# Antibody side chains at the surface of a bacterial NMDAR2C subunit

The target is a bacterial protein annotated as an N-methyl-D-aspartate receptor NMDAR2C subunit.

Target sequence: MPNVVQWRQLWTRLGVGKPDAALFERLIACYSEPHRRYHTVRHLDECFGKLEELRTEANHPEEVVELALWFHDAVYDTRRQDNEAKSAEWARATARAANLAAAVGQRVQRLIMATCHDAKPKEPDEKVLVDVDLSILGESAERFDEYEDQVREEYSWVPDDVFWKKRREILKRFLERAAIFNTRKFIQAYEARARANLERSIKRRGV

Starting antibody Fv, numbered sequentially along each chain: VH: QVQLVQSGAEVKKPGASVKVSCETSGYISISDTISWVRQAPGHGLEWMGWININYGVANYAQKLQGRVTMTTDTSTSTAYMELRSLRSDDTAVYYCARFDVEKGAFDYWGQGTLVTVSS VL: DIQMTQSPSSVSASVGDRVTITCRASQGIDNFLAWFQHKPGKAPKLLIYAVSKLESGVPSRFSGSGSGTDFTLTISSLQPEDFATYYCQQSYGGTITFGQGTRLEIK

Predicted starting complex, target first:
Amino acid sequence: MPNVVQWRQLWTRLGVGKPDAALFERLIACYSEPHRRYHTVRHLDECFGKLEELRTEANHPEEVVELALWFHDAVYDTRRQDNEAKSAEWARATARAANLAAAVGQRVQRLIMATCHDAKPKEPDEKVLVDVDLSILGESAERFDEYEDQVREEYSWVPDDVFWKKRREILKRFLERAAIFNTRKFIQAYEARARANLERSIKRRGV
Amino acid sequence: QVQLVQSGAEVKKPGASVKVSCETSGYISISDTISWVRQAPGHGLEWMGWININYGVANYAQKLQGRVTMTTDTSTSTAYMELRSLRSDDTAVYYCARFDVEKGAFDYWGQGTLVTVSS
Amino acid sequence: DIQMTQSPSSVSASVGDRVTITCRASQGIDNFLAWFQHKPGKAPKLLIYAVSKLESGVPSRFSGSGSGTDFTLTISSLQPEDFATYYCQQSYGGTITFGQGTRLEIK
């Protein structure tokens, strides 16, 4: 489970001697918001577990990927279309306030923006973060179905027919790719199960 | 099965503080929160704030900001609510309740703790 | 904070009656609406969550409906054990608020 020791160790590895404990609490409060169903502390915990599977795939310093992961869903409101941008702005401002090099802040911002899933990631660290964020697609059928119900509830303001039509379009777009995942390790581990989950979801909702 | 057991009734004078405990048992997700809700005599339910019991991170009702502090002891799975600068209109039954993220609602409640503020 | 306004403040009714209680939010709250029953000397009890979903063990005479800002709790045939105070609750965003309550009394 994500904790303040992990947070302090991250900032120490980034070269910051006095990590901001109040910021850690603010991030946890964001991921504890009552409107969240999927995008909670549990999502962070699952993502950090998946990141451990990909550590050898990341460029150094992998601390920048970890920092991006902490912030990637920090701002989350399903009625907005700029959640990733606002999360990325917060992460970049945080890096600047901690006196990290400007390139680190720019890299964190770019990594978080890759989680919009609009295009295939190009850089190794983008591939790692995107695969971690998408790894839910390759979970068991039970966890994947739970995830879909959780996301459906977060978007409860959208009528069923509109929501599932849009969802099917998104899932079909993933299936049209040669690979849903971008790292060799996650293609090997999760690609087949992800495709089964997505095809089941599309057929289940097409009735 | 989640169970919430609260500390006993309290009698306080105006200007004092009170700290009510809520011991939890059973599974609580790392994302679930404990809220404190009070009811003054002749009044309805008033939400005071929530705390994520696993992290000790809290969010308070605006009108109580500055007078209330919520904390946790993870070793005993216990949530605490402290209300300072007590006034007679703080006389109420204080409940703790688990917010279930899946339901978006309070599905388990403590038995309530009566706090009486009188001179 | 989102204000929740219940109507009526109290209802006097007989066993077997159909009772309707309404709740209005000061802004849209999606499906983040729950209903509670509260009897003197006892903790509140969850009846309905997500507007219309019945909590386990709650009799089917209880139902919820609504959307946007307007929500309704209905008891289709009042039973002696249903005399209580009823509250709506929103959980939209970072805060939670209750309606002021509706007291259901025996006629």
């Amino acid at each position: 489970m994500p904790n303040v020791v992990q947070w302090r160790q991250l900032w120490t590895r980034l070269g910051v001697g006095k990590p901001d404990a109040a910021l850690f609490e603010r991030l946890i409060a964001c991921y504890s918001e009552p409107h969240r169903r999927y995008h909670t502390v549990r999502h962070l915990d699952e993502c950090f577990g998946k990141l451990e599977e990909l550590r050898t795939e990341a460029n150094h310093p992998e601390e920048v990927v970890e920092l991006a992961l902490w912030f990637h869903d920090a701002v989350y409101d399903t009625r907005r279309q700029d959640n990733e941008a606002k999360s990325a702005e917060w992460a970049r401002a945080t890096a600047r306030a901690a006196n990290l090099a400007a390139a680190v802040g720019q890299r964190v911002q770019r990594l978080i923006m890759a989680t919009c899933h609009d295009a295939k990631p190009k850089e190794p660290d983008e591939k790692v973060l995107v695969d971690v964020d998408l790894s839910i697609l390759g979970e068991s059928a039970e966890r994947f179905d739970e995830y879909e119900d959780q996301v459906r509830e977060e978007y409860s303001w959208v009528p069923d027919d509109v929501f599932w039509k849009k969802r099917r379009e998104i899932l079909k777009r993933f299936l049209e790719r040669a690979a849903i995942f971008n790292t060799r390790k996650f293609i090997q581990a999760y690609e087949a199960r992800a495709r089964a989950n997505l095809e089941r979801s599309i057929k289940r909702r097409g009735v | 099965q989640v169970q919430l057991v609260q500390s006993g009734a309290e009698v306080k004078k105006p200007g004092a503080s009170v700290k009510v405990s809520c011991e939890t048992s059973g599974y609580i997700s790392i994302s679930d929160t404990i809220s404190w809700v009070r009811q003054a005599p002749g009044h309805g339910l008033e939400w005071m704030g929530w705390i994520n019991i696993n992290y000790g991170v809290a969010n308070y009702a605006q009108k109580l900001q500055g007078r209330v502090t919520m904390t946790t002891d993870t070793s005993t799975s216990t949530a605490y609510m402290e209300l300072r600068s007590l006034r007679s209109d703080d006389t109420a039954v204080y409940y703790c309740a688990r917010f279930d993220v899946e339901k978006g609602a309070f599905d388990y409640w403590g038995q309530g703790t009566l706090v009486t503020v009188s001179s | 904070d989102i204000q929740m306004t219940q109507s009526p403040s109290s209802v006097s009714a007989s066993v077997g009656d159909r009772v309707t209680i309404t709740c209005r939010a000061s802004q849209g709250i999606d499906n983040f609406l729950a209903w509670f029953q509260h009897k003197p000397g006892k903790a509140p009890k969850l009846l309905i969550y997500a507007v219309s979903k019945l909590e386990s063990g709650v009799p089917s005479r209880f139902s919820g409906s609504g959307s946007g800002t307007d929500f309704t709790l209905t008891i289709s045939s009042l039973q002696p054990e249903d005399f209580a105070t009823y509250y709506c609750q929103q959980s939209y965003g970072g805060t939670i608020t209750f309606g002021q309550g509706t007291r259901l009394e025996i006629k």

All structures and binding effects described here are computed predictions, not laboratory measurements.

## 1. VH G104->I

VH G104, in CDR-H3, grazes target R37. Carrying G104->I, the variant is predicted to bind worse than its parent, the starting design, which is retained. No reliable pose emerges; the loop may need glycine's small size or flexibility.

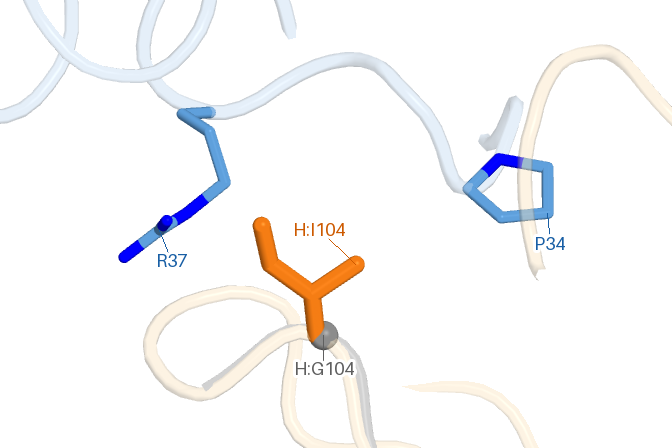
VH G104->I near target P34 and R37, with the old side chain gray, the new one orange and target residues blue. Throughout, dashed lines are the polar contacts of just the one model drawn; some don't hold up in repeat predictions, and the text doesn't count them.

## 2. VH V101->G and E102->S

VH V101 rests against target R37 and hydrogen-bonds to it through its backbone. VH E102 bonds to target Q150 but lies near the like-charged E146. The pair probably makes a worse binder, by prediction, and is dropped. Its placement is uncertain, and neither replacement can be blamed alone.

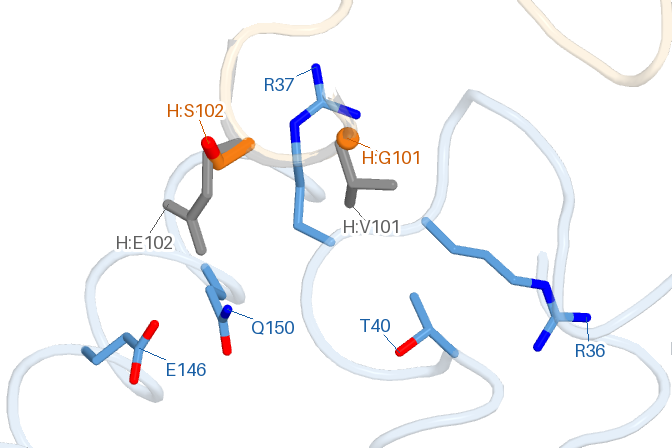
VH V101->G and E102->S with target R37, E146 and Q150.

## 3. VH F99->N and G104->I

VH F99 lies against target P34, and VH G104 skirts R37. With both replaced, predicted binding suffers and the parent stays. The pose is unresolved. G104->I is unfavorable by itself, so the cost of losing the aromatic ring remains unknown.

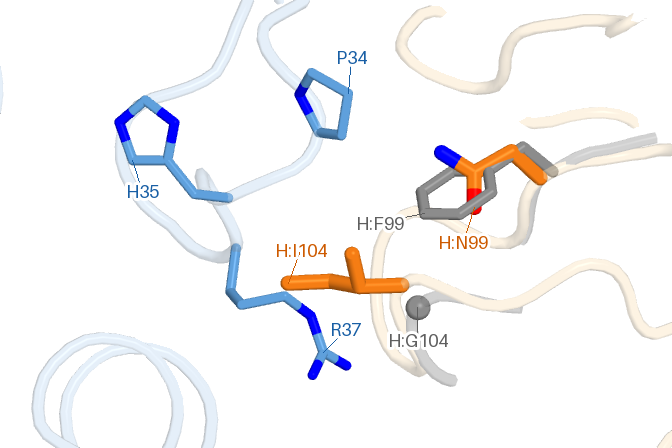
VH F99->N and G104->I with target P34, H35 and R37.

## 4. VH T33->E and VL F32->D

VH T33 brushes target S32, while VL F32 covers target H35 and R37. The computed call is worse, leaving the parent in place. No dependable pose is found. Either new carboxylate might shed water without finding a compensating partner.

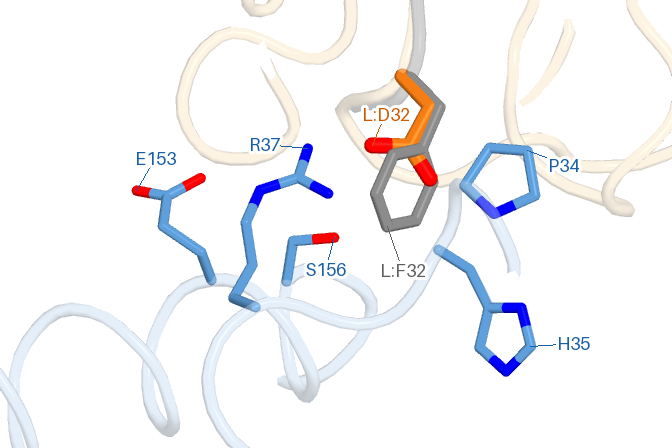
VL F32->D, laid onto the parent's pose, with target H35 and R37.

## 5. VL G93->L

VL G93, in CDR-L3, only skims target E33, P34 and H35. Carrying leucine, the variant is predicted to bind far better and becomes the parent. L93 settles against target H35 and D77, probably filling space between two loops that glycine leaves empty.

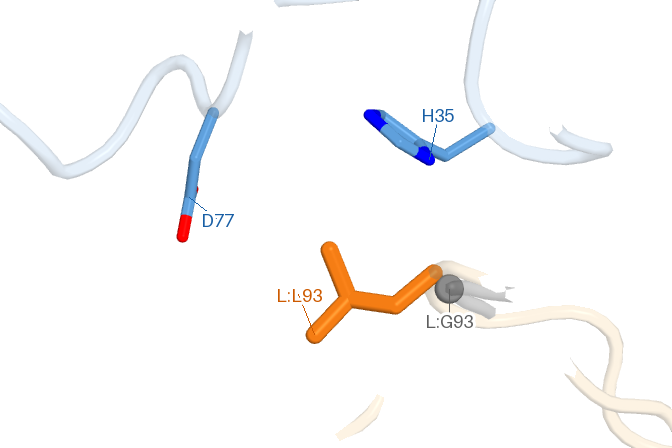
VL G93->L with target H35 and D77.

## 6. VH F99->L and V101->I

VH F99 contacts target P34, and VH V101 contacts R37. The modelled variant is probably a far worse binder and is discarded. It has no trustworthy pose. Both replacements remain hydrophobic, suggesting that shape matters at one or both positions.

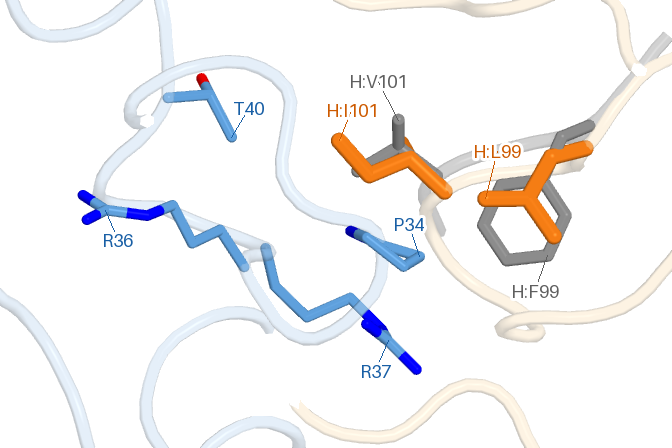
VH F99->L and V101->I with target P34 and R37.

## 7. VH E102->S and VL D30->S

VH E102 sits near target E146. VL D30 forms a salt bridge with target R79 and touches W157. With two serines, predicted binding improves, and both are carried forward.

VH S102 lightly touches target R37. VL S30 gives up the salt bridge, stays against W157, and hydrogen-bonds to S156 and the W157 backbone. Relieved repulsion, the new bonds, or both could explain the gain.

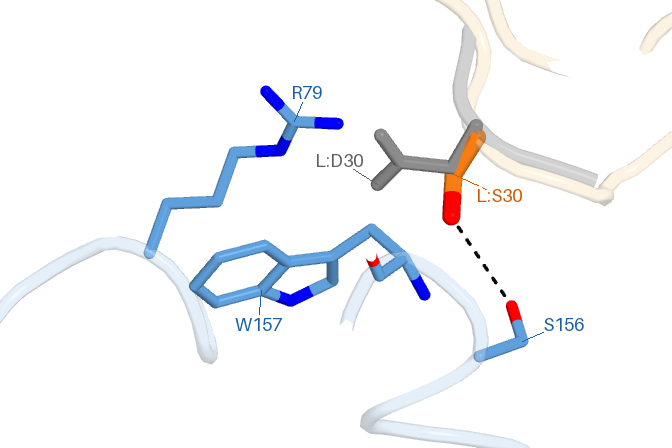
VL D30->S with target R79, S156 and W157.

## 8. VH S102->R and VL S30->I

VH S102 lies at the edge of target R37, and VL S30 bonds to the loop holding target S156 and W157. The predicted verdict is far worse, so both serines stay. Without a credible pose, the cause is conjectural: arginine may repel R37, and isoleucine lacks a hydrogen-bonding side chain.

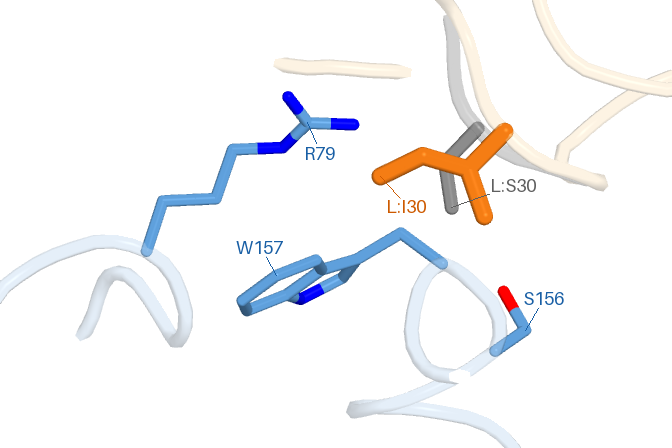
VL S30->I, laid onto the parent's pose, with target R79, S156 and W157.

## 9. VL F32->H and L93->T

In this parent, VL F32 leans on target H35 and VL L93 on D77. Carrying both replacements, the variant is predicted to bind worse and is set aside. VL H32 keeps the H35 contact, but T93 merely grazes target P34. Threonine's shorter reach is a plausible cause, though the histidine may contribute.

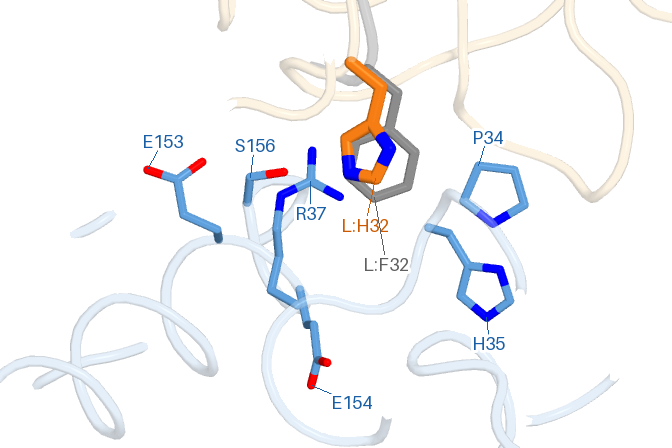
VL F32->H with target P34, H35 and R37.

## 10. VH S102->G and G104->Q

VH S102 and G104 each make only slight contact with target R37. The prediction points to a far worse binder, and the parent stands. The pose is indeterminate. Like isoleucine, glutamine at VH 104 may crowd the loop, although S102->G clouds that reading.

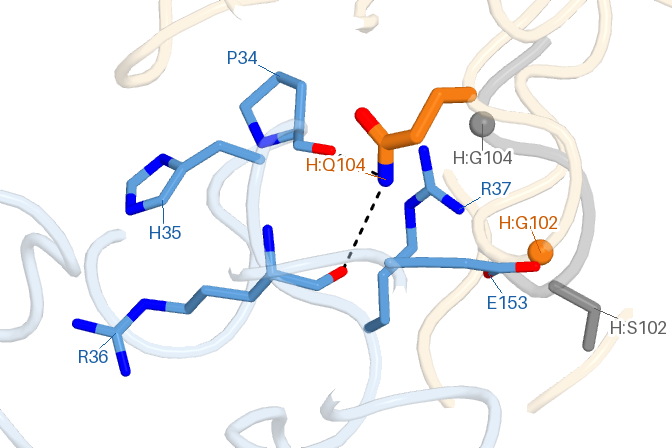
VH S102->G and G104->Q with target P34, R36 and R37.

## 11. VH S31->D and K103->H

VH S31, in CDR-H1, touches target T40 and hydrogen-bonds to it and to the R42 backbone. VH K103 brushes target R37. Predicted binding improves with the pair, which enters the parent.

VH D31 keeps those interactions and adds a bond to the target V41 backbone. VH H103 has no persistent contact, and VH I30 loses target D45. Aspartate probably suits the backbone NH groups exposed where the V41 helix begins, but removing a positive charge near R37 may also help.

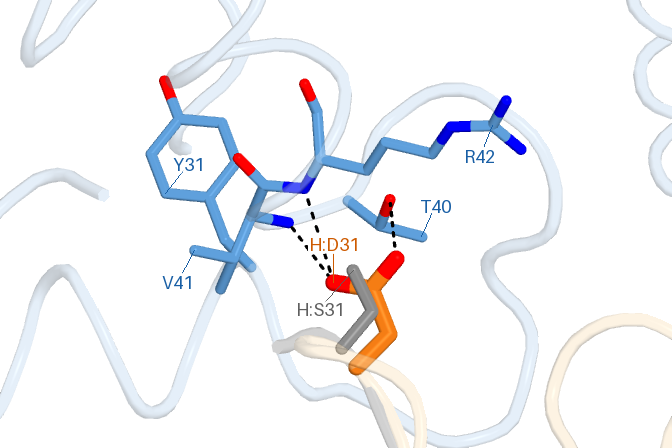
VH S31->D with target T40, V41 and R42.

## 12. VH I30->Y and N52->L

VH I30 nestles against target M1, V41 and R42, and VH N52 hydrogen-bonds to target S32. The computed call is far worse, and neither replacement is kept. No convincing pose forms. Tyrosine may be too bulky, while leucine cannot reproduce asparagine's bond.

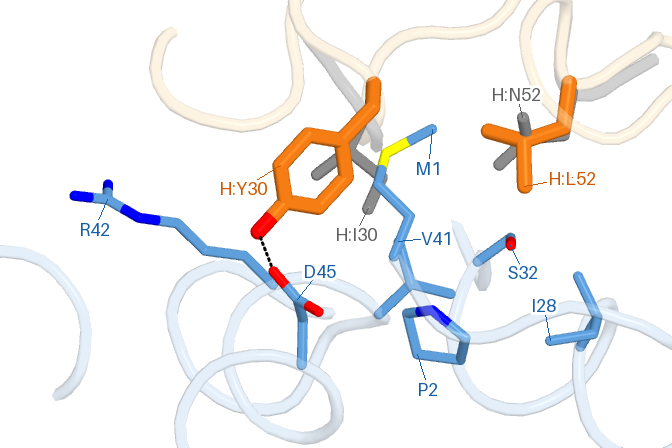
VH I30->Y and N52->L with target M1, S32, V41 and R42.

## 13. VL L93->E and I96->L

VL L93 touches target H35 and D77, with a backbone hydrogen bond to H35; VL I96 grazes target P34. Carrying both replacements, the variant is predicted to bind much like the parent, which remains.

VL E93 forms a salt bridge with target R79 but approaches the like-charged D77, effects that may cancel. VL L96 makes no lasting contact, VL S91 loses target P34, and VH I30 regains D45.

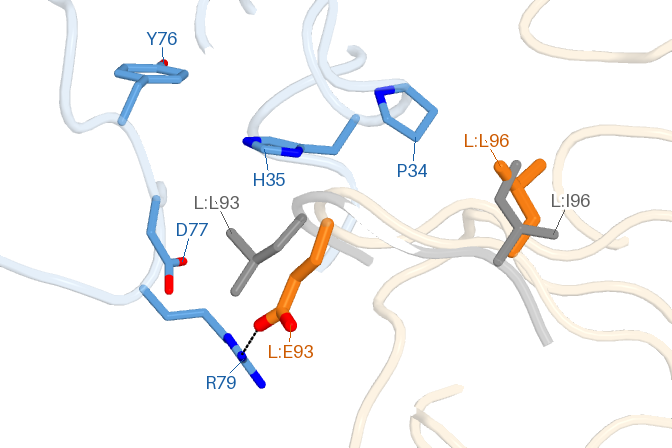
VL L93->E and I96->L with target P34, H35, D77 and R79.

## 14. VH Y55->F and V101->Y

VH Y55, in CDR-H2, sits among target M1, P2, F24, I28 and V41, and bonds to the P2 backbone. VH V101 bonds through its backbone to target R37. The modelled variant is probably a worse binder and is not adopted.

VH F55 loses the P2 bond and the F24 contact. VH Y101 keeps the R37 bond, touches target T40 and bonds to the S32 backbone, while VH I30 regains D45. The missing hydroxyl at VH 55 may outweigh these gains, or Y101 may strain its loop.

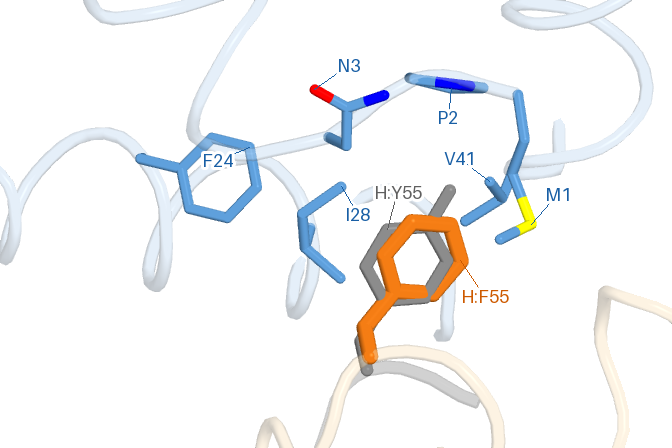
VH Y55->F with target M1, P2, F24, I28 and V41.

## 15. VH W50->V and N52->Y

VH W50 lies across target A29 and S32, and VH N52 bonds to that same serine. Predicted binding suffers badly, so the parent is unchanged. The complex cannot be placed reliably. Shrinking one side chain while enlarging its neighbor plausibly spoils the fit to this helix.

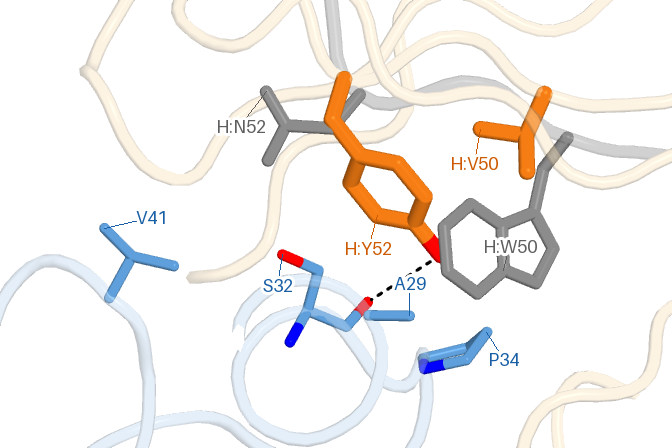
VH W50->V and N52->Y with target A29 and S32.

## 16. VH W50->L and V101->Y

VH W50 covers target A29 and S32, while the VH V101 backbone holds R37. The predicted verdict is far worse, and the parent is kept.

VH L50 touches target P34 instead. VH Y101 retains the R37 bond, contacts S32 and P34, and bonds to the S32 backbone. VL I96 takes over from VL S91 at target P34, VL G94 bonds to H35, and VH I30 regains D45. Variant 14 also carries Y101 yet loses less, suggesting that tryptophan's broad face is hard to replace.

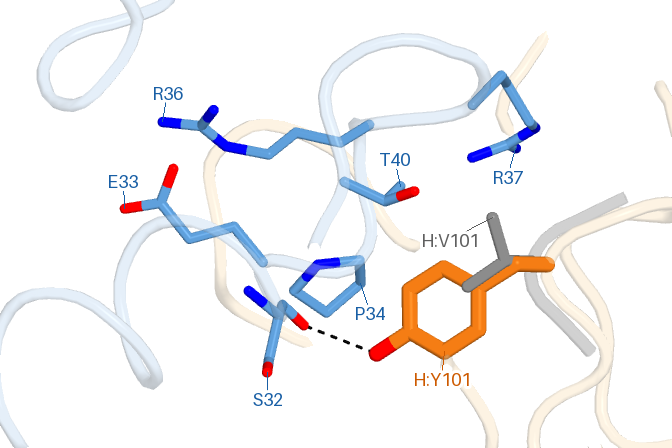
VH V101->Y with target S32, P34 and R37.

## 17. VH I30->W

VH I30 fits against target M1, V41 and R42. Carrying tryptophan, the variant is predicted to bind far worse and is rejected. W30 reaches only M1, and VH Y55 loses its own M1 contact. The ring is probably too large for the space isoleucine occupies.

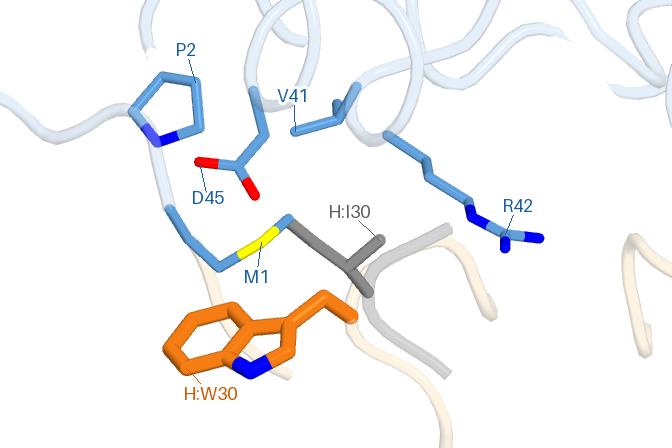
VH I30->W with target M1, V41 and R42.

## What the predictions favor

Variant 11 is the best design, combining VH S31->D, E102->S and K103->H with VL D30->S and G93->L. It is predicted to bind far better than the start, with moderate confidence in its interface.

Final sequence: VH: QVQLVQSGAEVKKPGASVKVSCETSGYISIDDTISWVRQAPGHGLEWMGWININYGVANYAQKLQGRVTMTTDTSTSTAYMELRSLRSDDTAVYYCARFDVSHGAFDYWGQGTLVTVSS VL: DIQMTQSPSSVSASVGDRVTITCRASQGISNFLAWFQHKPGKAPKLLIYAVSKLESGVPSRFSGSGSGTDFTLTISSLQPEDFATYYCQQSYLGTITFGQGTRLEIK

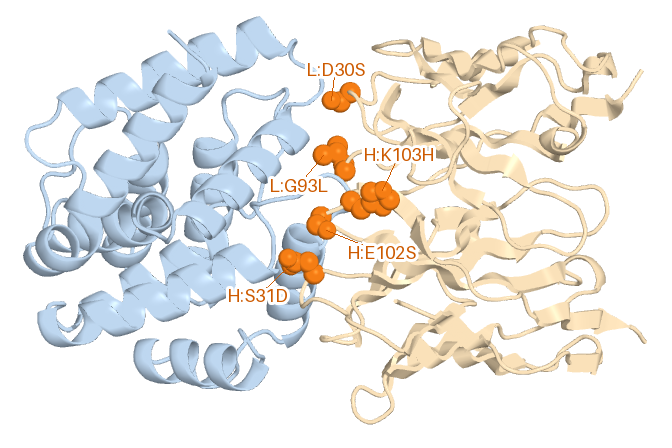
The final complex, with the target pale blue, the binder pale orange and side chains that differ from the start as orange spheres.

On VH, the predictions favor a compact hydrophobic I30 against target M1, V41 and R42, and a hydrogen-bond acceptor, D31, beside target T40. Target A29 and S32 suit the broad ring of VH W50 and the small polar N52. VH Y55 supplies both a ring for the hydrophobic patch around target I28 and a hydroxyl for P2. VH F99 meets target P34, and the V101 backbone holds R37.

On VL, they favor a side chain at 93 long enough to reach toward target D77, leucine giving the clearest single gain. A ring at VL 32 meets target H35, and small polar residues at VL 30 and 31 suit target S156 and W157.

The predictions disfavor tryptophan at VH 30 and isoleucine at VH 104, each tested alone. With less certainty, because the replacements come in pairs, they also caution against shrinking VH W50, replacing VH N52 or F99, removing the VH Y55 hydroxyl, and placing like charges near target R37 or E146.